The target was a TsaA-like domain-containing protein.

Target sequence: MKLTPIGTAHTEYQTKEEAPKQGKYSDKTATIEIFSEYKKGLEDVSDLEFIVVLYWQDKSDRSTLSAQPPFANREYGVFATRSPNRPNPIALCVCELVSVEDNKLEVTGLDALDGSPILDIKAYSQDIDTNKSVTKDDQ

Starting nanobody (VHH), numbered sequentially along the chain: QVQLAESGGGLVQPGGSLRLSCSASGGTFIFPSMGWYRQAPGKQRELVASIRFLLPIRTNYADSVKGRFTISRDNVEKRVYLEMNNLKPEDTAVYYCNAYRKREDYWGQGTQVTVSS

Predicted structure:
């Protein structure tokens, strides 16, 4: 199995320390640029208010299986955490979609470092992606 | 029309605690974030705390309240809470609930918090 990036994030964040400092959802837009060969997949995306963005955290340490979350006093197995330092540093960020023009999406709330590879984009659904009871598998 | 309703303000002695609550009603919007601002007489409104409602969930605090205040949320009811501990006279202000969406801020009417001996 091989993951193929579908695009690139363009943000103002050059380092992890440049994450939004004011504590509210940033009103600065970021650009997700989709490579031309995947542009057809953007059909109908402009109808969405929110999207799920999956991106690769290029600067991560991929050699660890342990992490200490910010509010913990010990290390945990990395899969019990959301640490970016993990074998496959895939990040999930739900963004507000501002506009779609050609192969570019303008979004707010994307926390990726500039130049991060975009792996996938999915529609966000409040009924599916909220913290509600899980639906049964069949009924 | 979105409406924000605050509750929980009041008069408290230094070192005391209060819990503010805010609810959003009047719409079906998803708010990417909600939070609390405060404004003391003669000062500009300043951020106290905010919480992101969309993944990844994040909190942020003004330096002056870190370690003393805690913001939390109820995603189902679209509510946000501010637990204020070890209150100081400097915390005296009108506290405003804020919700943010599509580069617009929505504000409550404010609730007075007074810390005085």
């Amino acid at each position: 199995m091989k993951l193929t990036p579908i695009g690139t994030a363009h943000t103002e964040y050059q380092t992890k320390e440049e994450a939004p400092k004011q504590g509210k959802y940033s009103d600065k837009t970021a650009t997700i640029e989709i490579f031309s060969e995947y542009k057809k997949g953007l059909e109908d995306v402009s109808d969405l208010e929110f999207i799920v963005v999956l991106y690769w955290q290029d600067k991560s340490d991929r050699s660890t299986l342990s992490a200490q979350p910010p509010f913990a006093n010990r290390e945990y197995g990395v899969f019990a955490t959301r640490s970016p330092n993990r074998p496959n540093p895939i990040a999930l960020c739900v963004c507000e979609l501002v506009s779609v023009e050609d192969n570019k999406l303008e979004v707010t709330g994307l926390d990726a470092l500039d130049g991060s590879p975009i792996l996938d984009i999915k529609a966000y659904s409040q009924d599916i992606d909220t913290n509600k009871s899980v639906t049964k598998d069949d009924q | 029309q979105v409406q924000l309703a605050e509750s929980g303000g009041g008069l408290v002695q230094p070192g005391g605690s209060l819990r503010l609550s805010c609810s959003a009603s009047g719409g079906t919007f998803i708010f990417p974030s909600m939070g609390w601002y405060r404004q003391a007489p003669g000062k500009q409104r300043e951020l106290v705390a905010s919480i992101r409602f969309l993944l990844p969930i994040r909190t942020n605090y003004a330096d002056s309240v870190k370690g003393r205040f805690t913001i939390s949320r109820d995603n189902v009811e679209k509510r946000v809470y501010l637990e204020m501990n070890n209150l100081k006279p400097e915390d005296t202000a009108v506290y405003y609930c804020n919700a943010y969406r599509k580069r617009e801020d929505y504000w409550g009417q404010g609730t007075q918090v007074t810390v005085s001996s």

All structures and effects on binding were computed, not measured, and reflect how a predictive model judged each interface.

P32A, R52N and R101G together made predicted binding far weaker than in the starting design, which remained the current lead. In that design, P32 in CDR1 rested against target Y25 and F50, R52 in CDR2 contacted target Y25 and hydrogen-bonded to the V94 backbone, and R101 in CDR3 formed a salt bridge with target E49. The variant could not be placed reliably on the target, so its contacts were unknown and no single swap could be blamed.

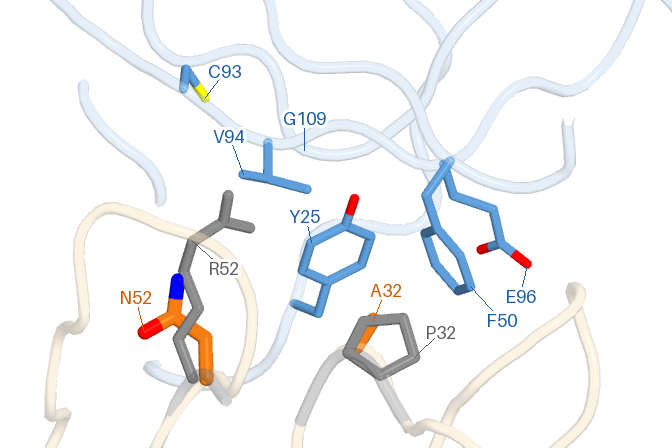
R52N and P32A, overlaid on the earlier pose near target Y25, F50 and V94, with old side chains in gray, new ones in orange and target residues in blue. Dashes in these pictures mark polar contacts in a single prediction; a bond that most other predictions lack is treated as absent in the text.

When R52L, R58Y and Y100Q were introduced, the computed verdict was severe impairment. The swaps removed the CDR2 arginines that bonded to the target's V94 backbone and D111 carboxylate, along with a CDR3 ring that lay against target Y25 and D27. Any of these losses could have mattered, and no dependable binding mode emerged.

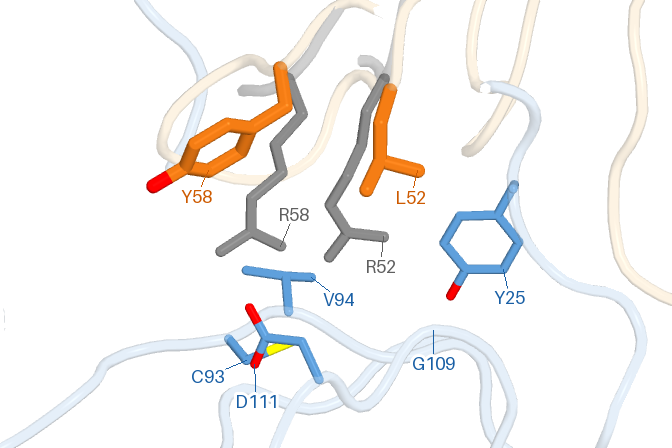
R58Y and R52L, overlaid on the earlier pose beside target Y25, V94 and D111.

For P32Y alone, the predicted call was far worse. The binder's compact proline had touched two target rings, Y25 and F50, whereas the tyrosine variant had no well-defined position on the target. This site may have lacked room for a large side chain, or CDR1 may have needed proline's rigidity.

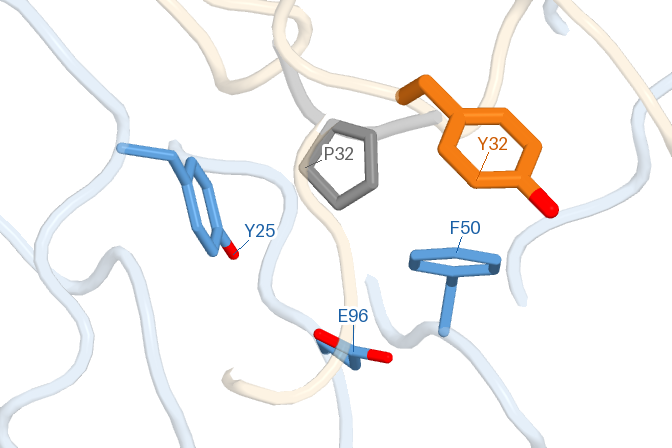
P32Y, overlaid on the earlier pose beside target Y25, F50 and E96.

The short version for S50W was better expected binding. The small CDR2 serine had only grazed target G23 and K24, while tryptophan reached target Y25. Its broad ring against the tyrosine probably outweighed the loss of a contact between binder framework N60 and target G23. This variant became the current lead.

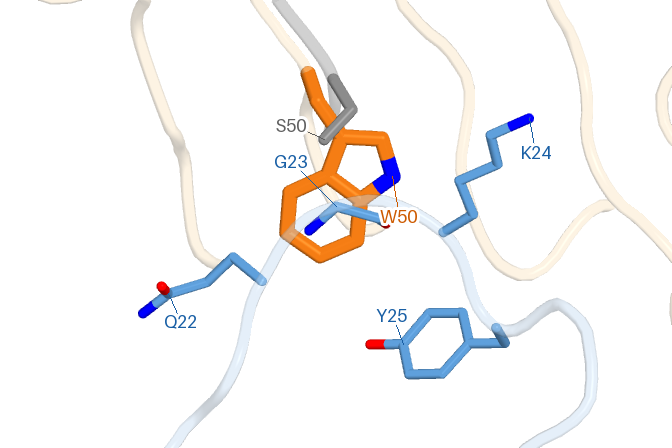
S50W beside target Q22, G23, K24 and Y25.

Put simply, adding I30L, P56V and Y100W was predicted to make the binder stick far less tightly. In the current lead, I30 in CDR1 met target F50, Y124 and Q126, P56 in CDR2 met target C93, and Y100 met target S26. Although the swaps kept nonpolar or aromatic character, they yielded no trustworthy arrangement of the complex. Shape may therefore have mattered at one or more of these sites, and none of the swaps was kept.

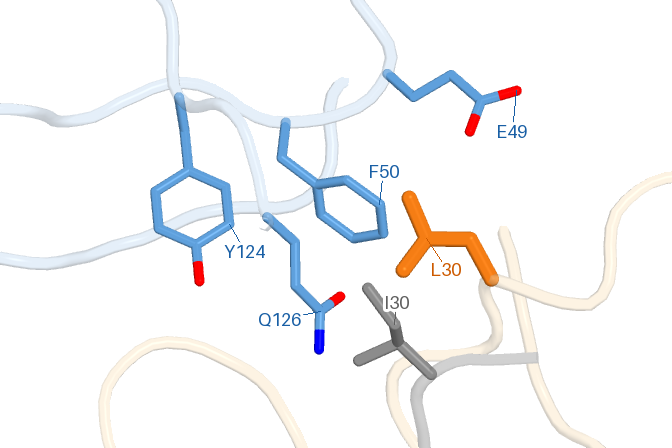
I30L beside target E49, F50, Y124 and Q126.

S33A, L54I and L55P made modelled binding stronger, and all three joined W50 in the current lead. In CDR1, A33 touched target Y25, where serine had made no lasting contact. In CDR2, I54 retained leucine's contacts with target F50, V94 and Y124. Binder P55 kept the main-chain hydrogen bond to target V94 while trading packing against L92 for V94 and Y124. Binder R52 also regained packing against target Y25. A closer fit to these largely nonpolar surfaces plausibly helped, although the credit could not be divided among the swaps.

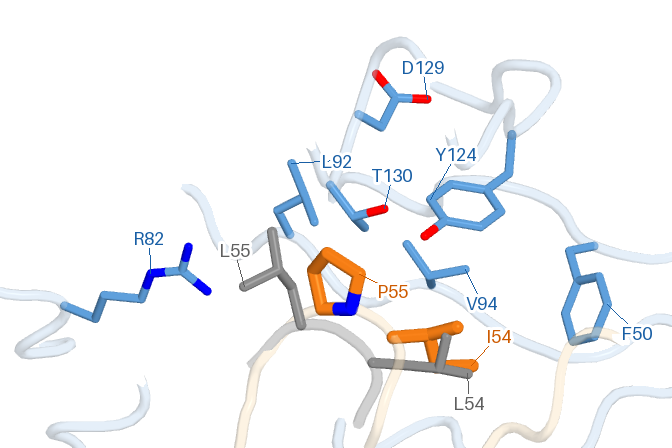
L55P and L54I beside target F50, L92, V94 and Y124.

With I57L introduced, the predicted verdict was a large impairment, and isoleucine stayed. This CDR2 residue had merely brushed target R82, T135 and D137, and leucine brushed only R82, too small a difference to explain the result. However, the binder shifted, losing contacts from its L47 and W50 to target G23 and the packing of its R52 against target Y25. The β-branched isoleucine may have supported the loop's shape.

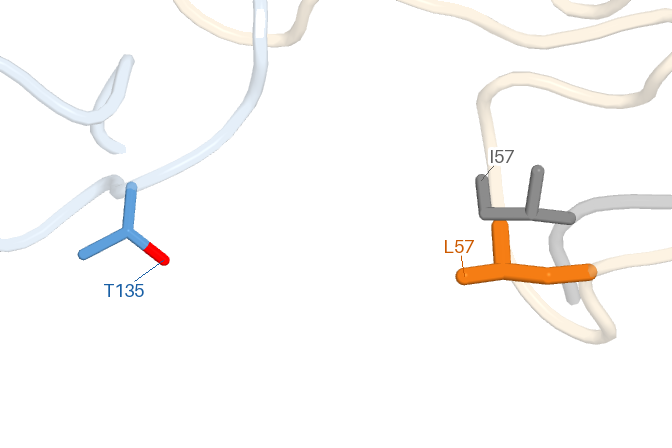
I57L beside target T135.

For R101A, the computed call was essentially no difference, and the current lead was retained. Alanine gave up the salt bridge to target E49 and found no steady partner. As the binder moved, its Y37 gained contact with target K24 and its Y100 with target E96, while its N60 and K102 lost hydrogen bonds to target Q22 and E96. These changes may have cancelled out, and the salt bridge appeared dispensable.

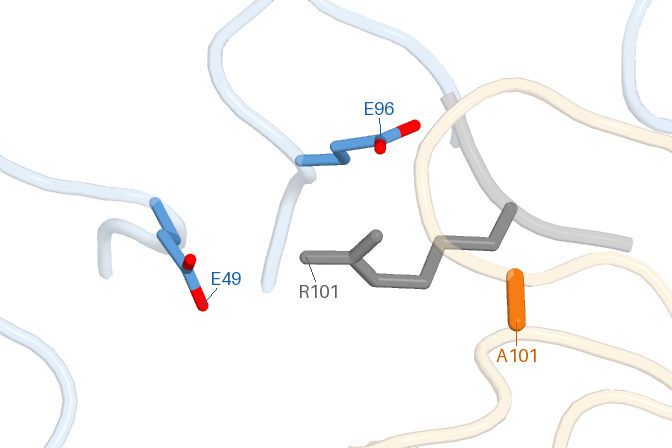
R101A beside target E49 and E96.

In short, I51V with P55A gave much worse predicted binding, and neither was adopted. Binder position 51 in CDR2 had no persistent target contact with either side chain. Binder A55 preserved the main-chain bond to target V94 but lacked proline's packing against V94 and Y124, and framework L47 lost touch with target G23. Losing the ring's surface and stiffness was a plausible cause, though an internal effect of I51V could not be excluded.

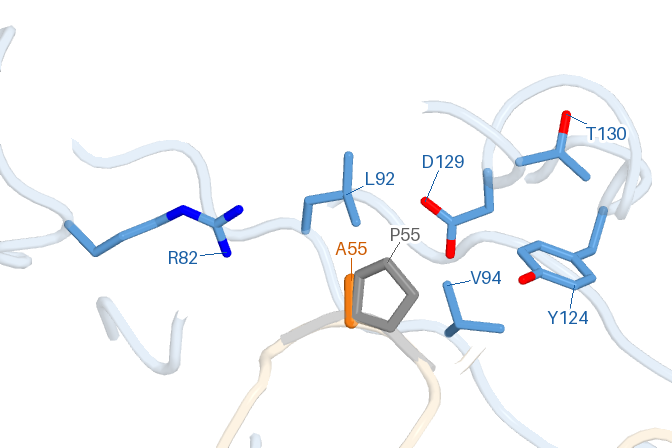
P55A beside target L92, V94 and Y124.

Put simply, R52S was expected to loosen the binder's grip, so arginine was kept. R52 had lain against target Y25, hydrogen-bonded to it, and also bonded to the target backbone at V94 and G109. Serine only skimmed Y25, and binder N60 lost its bond to target Q22. The site seemed to reward arginine's length and its ability to donate hydrogen bonds in several directions.

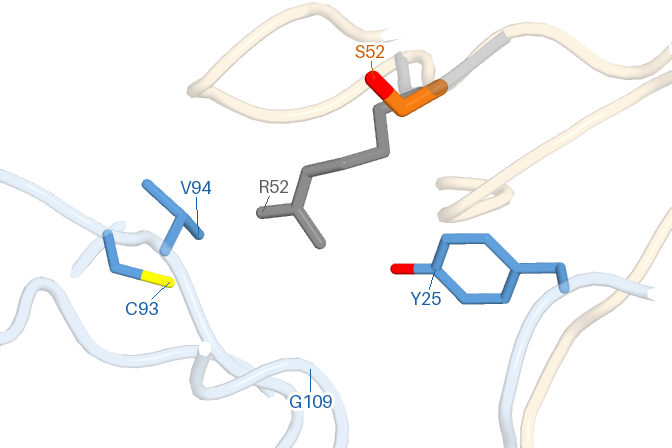
R52S beside target Y25, C93, V94 and G109.

A33V, F53H and I54E made predicted binding far weaker and were discarded. Binder A33 had sat against target Y25, F53 in CDR2 had glanced off target Q126, and I54 had covered target F50, V94 and Y124. Burying a charged glutamate on that hydrophobic patch would be costly, and valine might have crowded Y25. With no reliable model of the bound variant, both explanations remained conjecture.

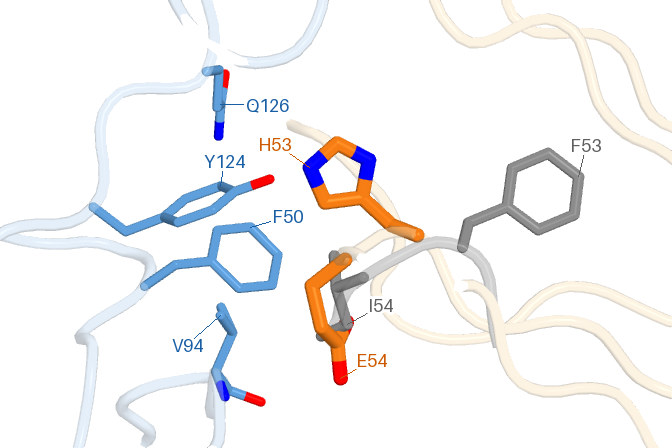
I54E and F53H beside target F50, V94, Y124 and Q126.

When I30M, F53H and I54V were introduced, the modelled verdict was impairment, leaving the current lead unchanged. Binder M30 preserved the contacts with target F50 and Q126, while H53 lost the faint one with Q126. Binder V54, a carbon smaller than isoleucine, still met target V94 and Y124 but no longer reached F50. Poorer coverage of the patch may have contributed, although the swap was not tested alone and binder N60 also lost its bond to target Q22.

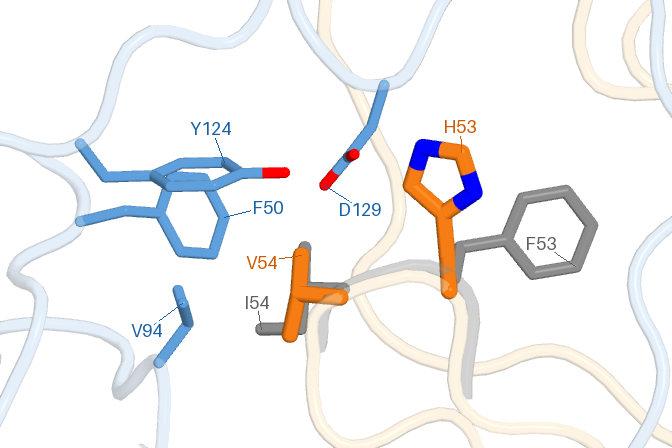
I54V and F53H beside target F50, V94, Y124 and D129.

For W50S, I57Y and K102R, the predicted call was worse, and none was carried forward. Binder S50 touched target G23 and kept the hydrogen bond to its backbone but gave up Y25. In CDR3, R102 retained the main-chain bond to target E96 without lysine's packing against E49. New contacts from binder Y57 to target D137 and binder N60 to target G23 evidently did not compensate. The decline agreed with the earlier benefit of tryptophan, though all three swaps could have contributed.

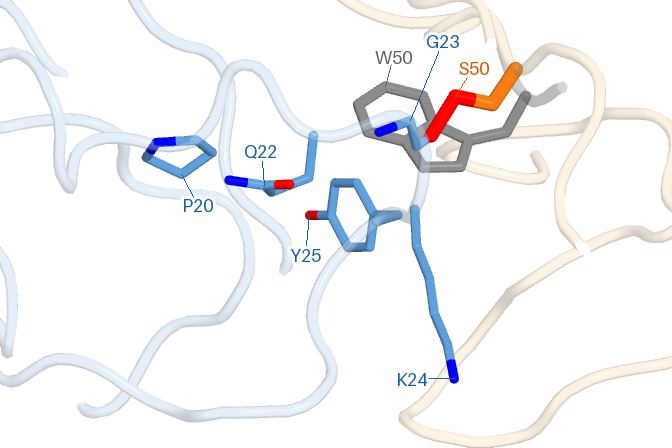
W50S beside target P20, Q22, G23, K24 and Y25.

The short version for I30N with Y100R was worse expected binding, so the current lead stood. Binder I30 had nestled against target F50 and Q126, whereas polar asparagine made only marginal contact there. Binder Y100 had touched target Y25 and S26 and bonded to the S26 backbone, but arginine lay against target D27 instead. Binder K102 gained packing against target E96, while the salt bridge from binder D105 to target K24 disappeared. Reduced nonpolar contact and added positive charge near K24 were both possible causes.

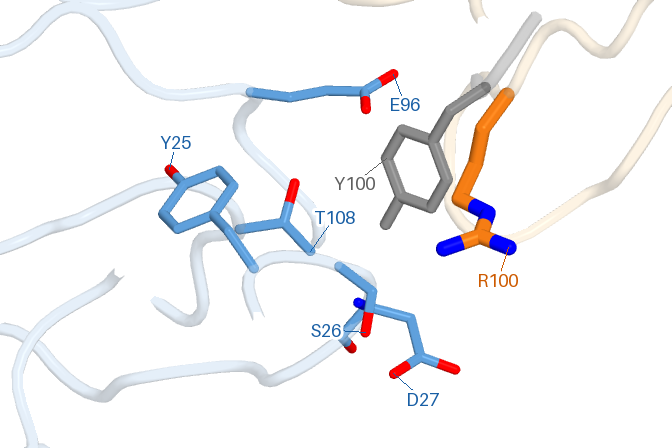
Y100R beside target Y25, S26, D27 and E96.

Put simply, Y100D with R101A was predicted to make the binder hold more tightly, and this variant became the current lead. Where tyrosine had mostly supplied packing, D100 formed a salt bridge with target K24 and hydrogen-bonded to the Y25 and S26 backbone and the S26 side chain. Binder A101 lost the bridge to target E49 and only grazed S26 and E96. Binder Y37, L47 and K102 gained contacts with target K24, Q22 and S26, respectively, while binder W50 and N60 lost bonds to target G23 and Q22. Since R101A alone had been about neutral, the gain probably came from the short, acidic aspartate complementing this loop, perhaps aided by removal of the neighboring positive charge.

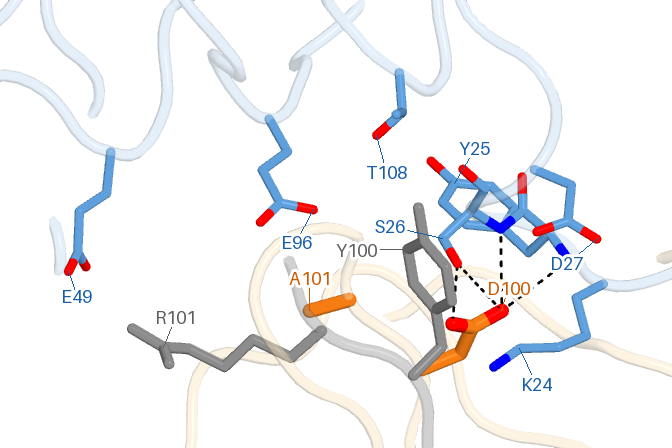
Y100D and R101A beside target K24, Y25, S26, E49 and E96.

The best design overall carried S33A, S50W, L54I, L55P, Y100D and R101A. Its interface was modelled with confidence, and its predicted binding was far better than that of the starting design.

Final sequence: QVQLAESGGGLVQPGGSLRLSCSASGGTFIFPAMGWYRQAPGKQRELVAWIRFIPPIRTNYADSVKGRFTISRDNVEKRVYLEMNNLKPEDTAVYYCNADAKREDYWGQGTQVTVSS

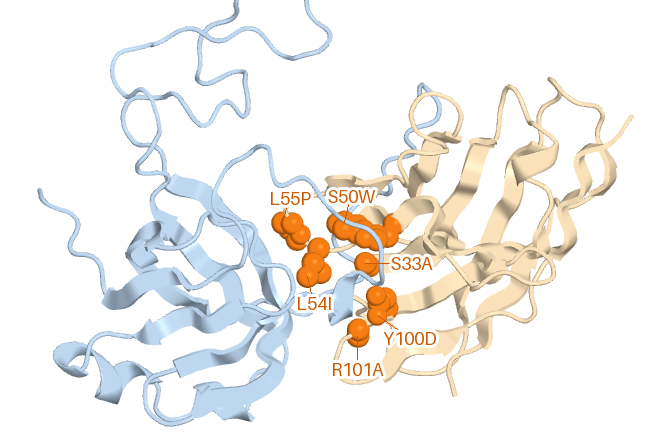
The whole final complex, with the target in pale blue, the binder in pale orange and side chains that differ from the start as orange spheres.

The predictions favored a binder that surrounded target Y25 with compact P32 and A33, a large aromatic at position 50, and an arginine at 52 that also reached the target backbone. Against the target's hydrophobic F50, V94 and Y124 surface, they favored nonpolar I30, I54 and P55, with a main-chain bond to V94. Target K24 to S26 was best matched by aspartate at binder position 100. The best design also had salt bridges from its D105 to target K24 and its R58 to target D111, though neither was tested in isolation, and it needed no arginine at 101. The predictions argued against tyrosine at binder position 32, serine at 50 or 52, and even the conservative leucine at 57. Less certainly, because those swaps came in groups, they disfavored polar or charged residues at 30 and 54, smaller ones at 54 and 55, and positive charge at 100.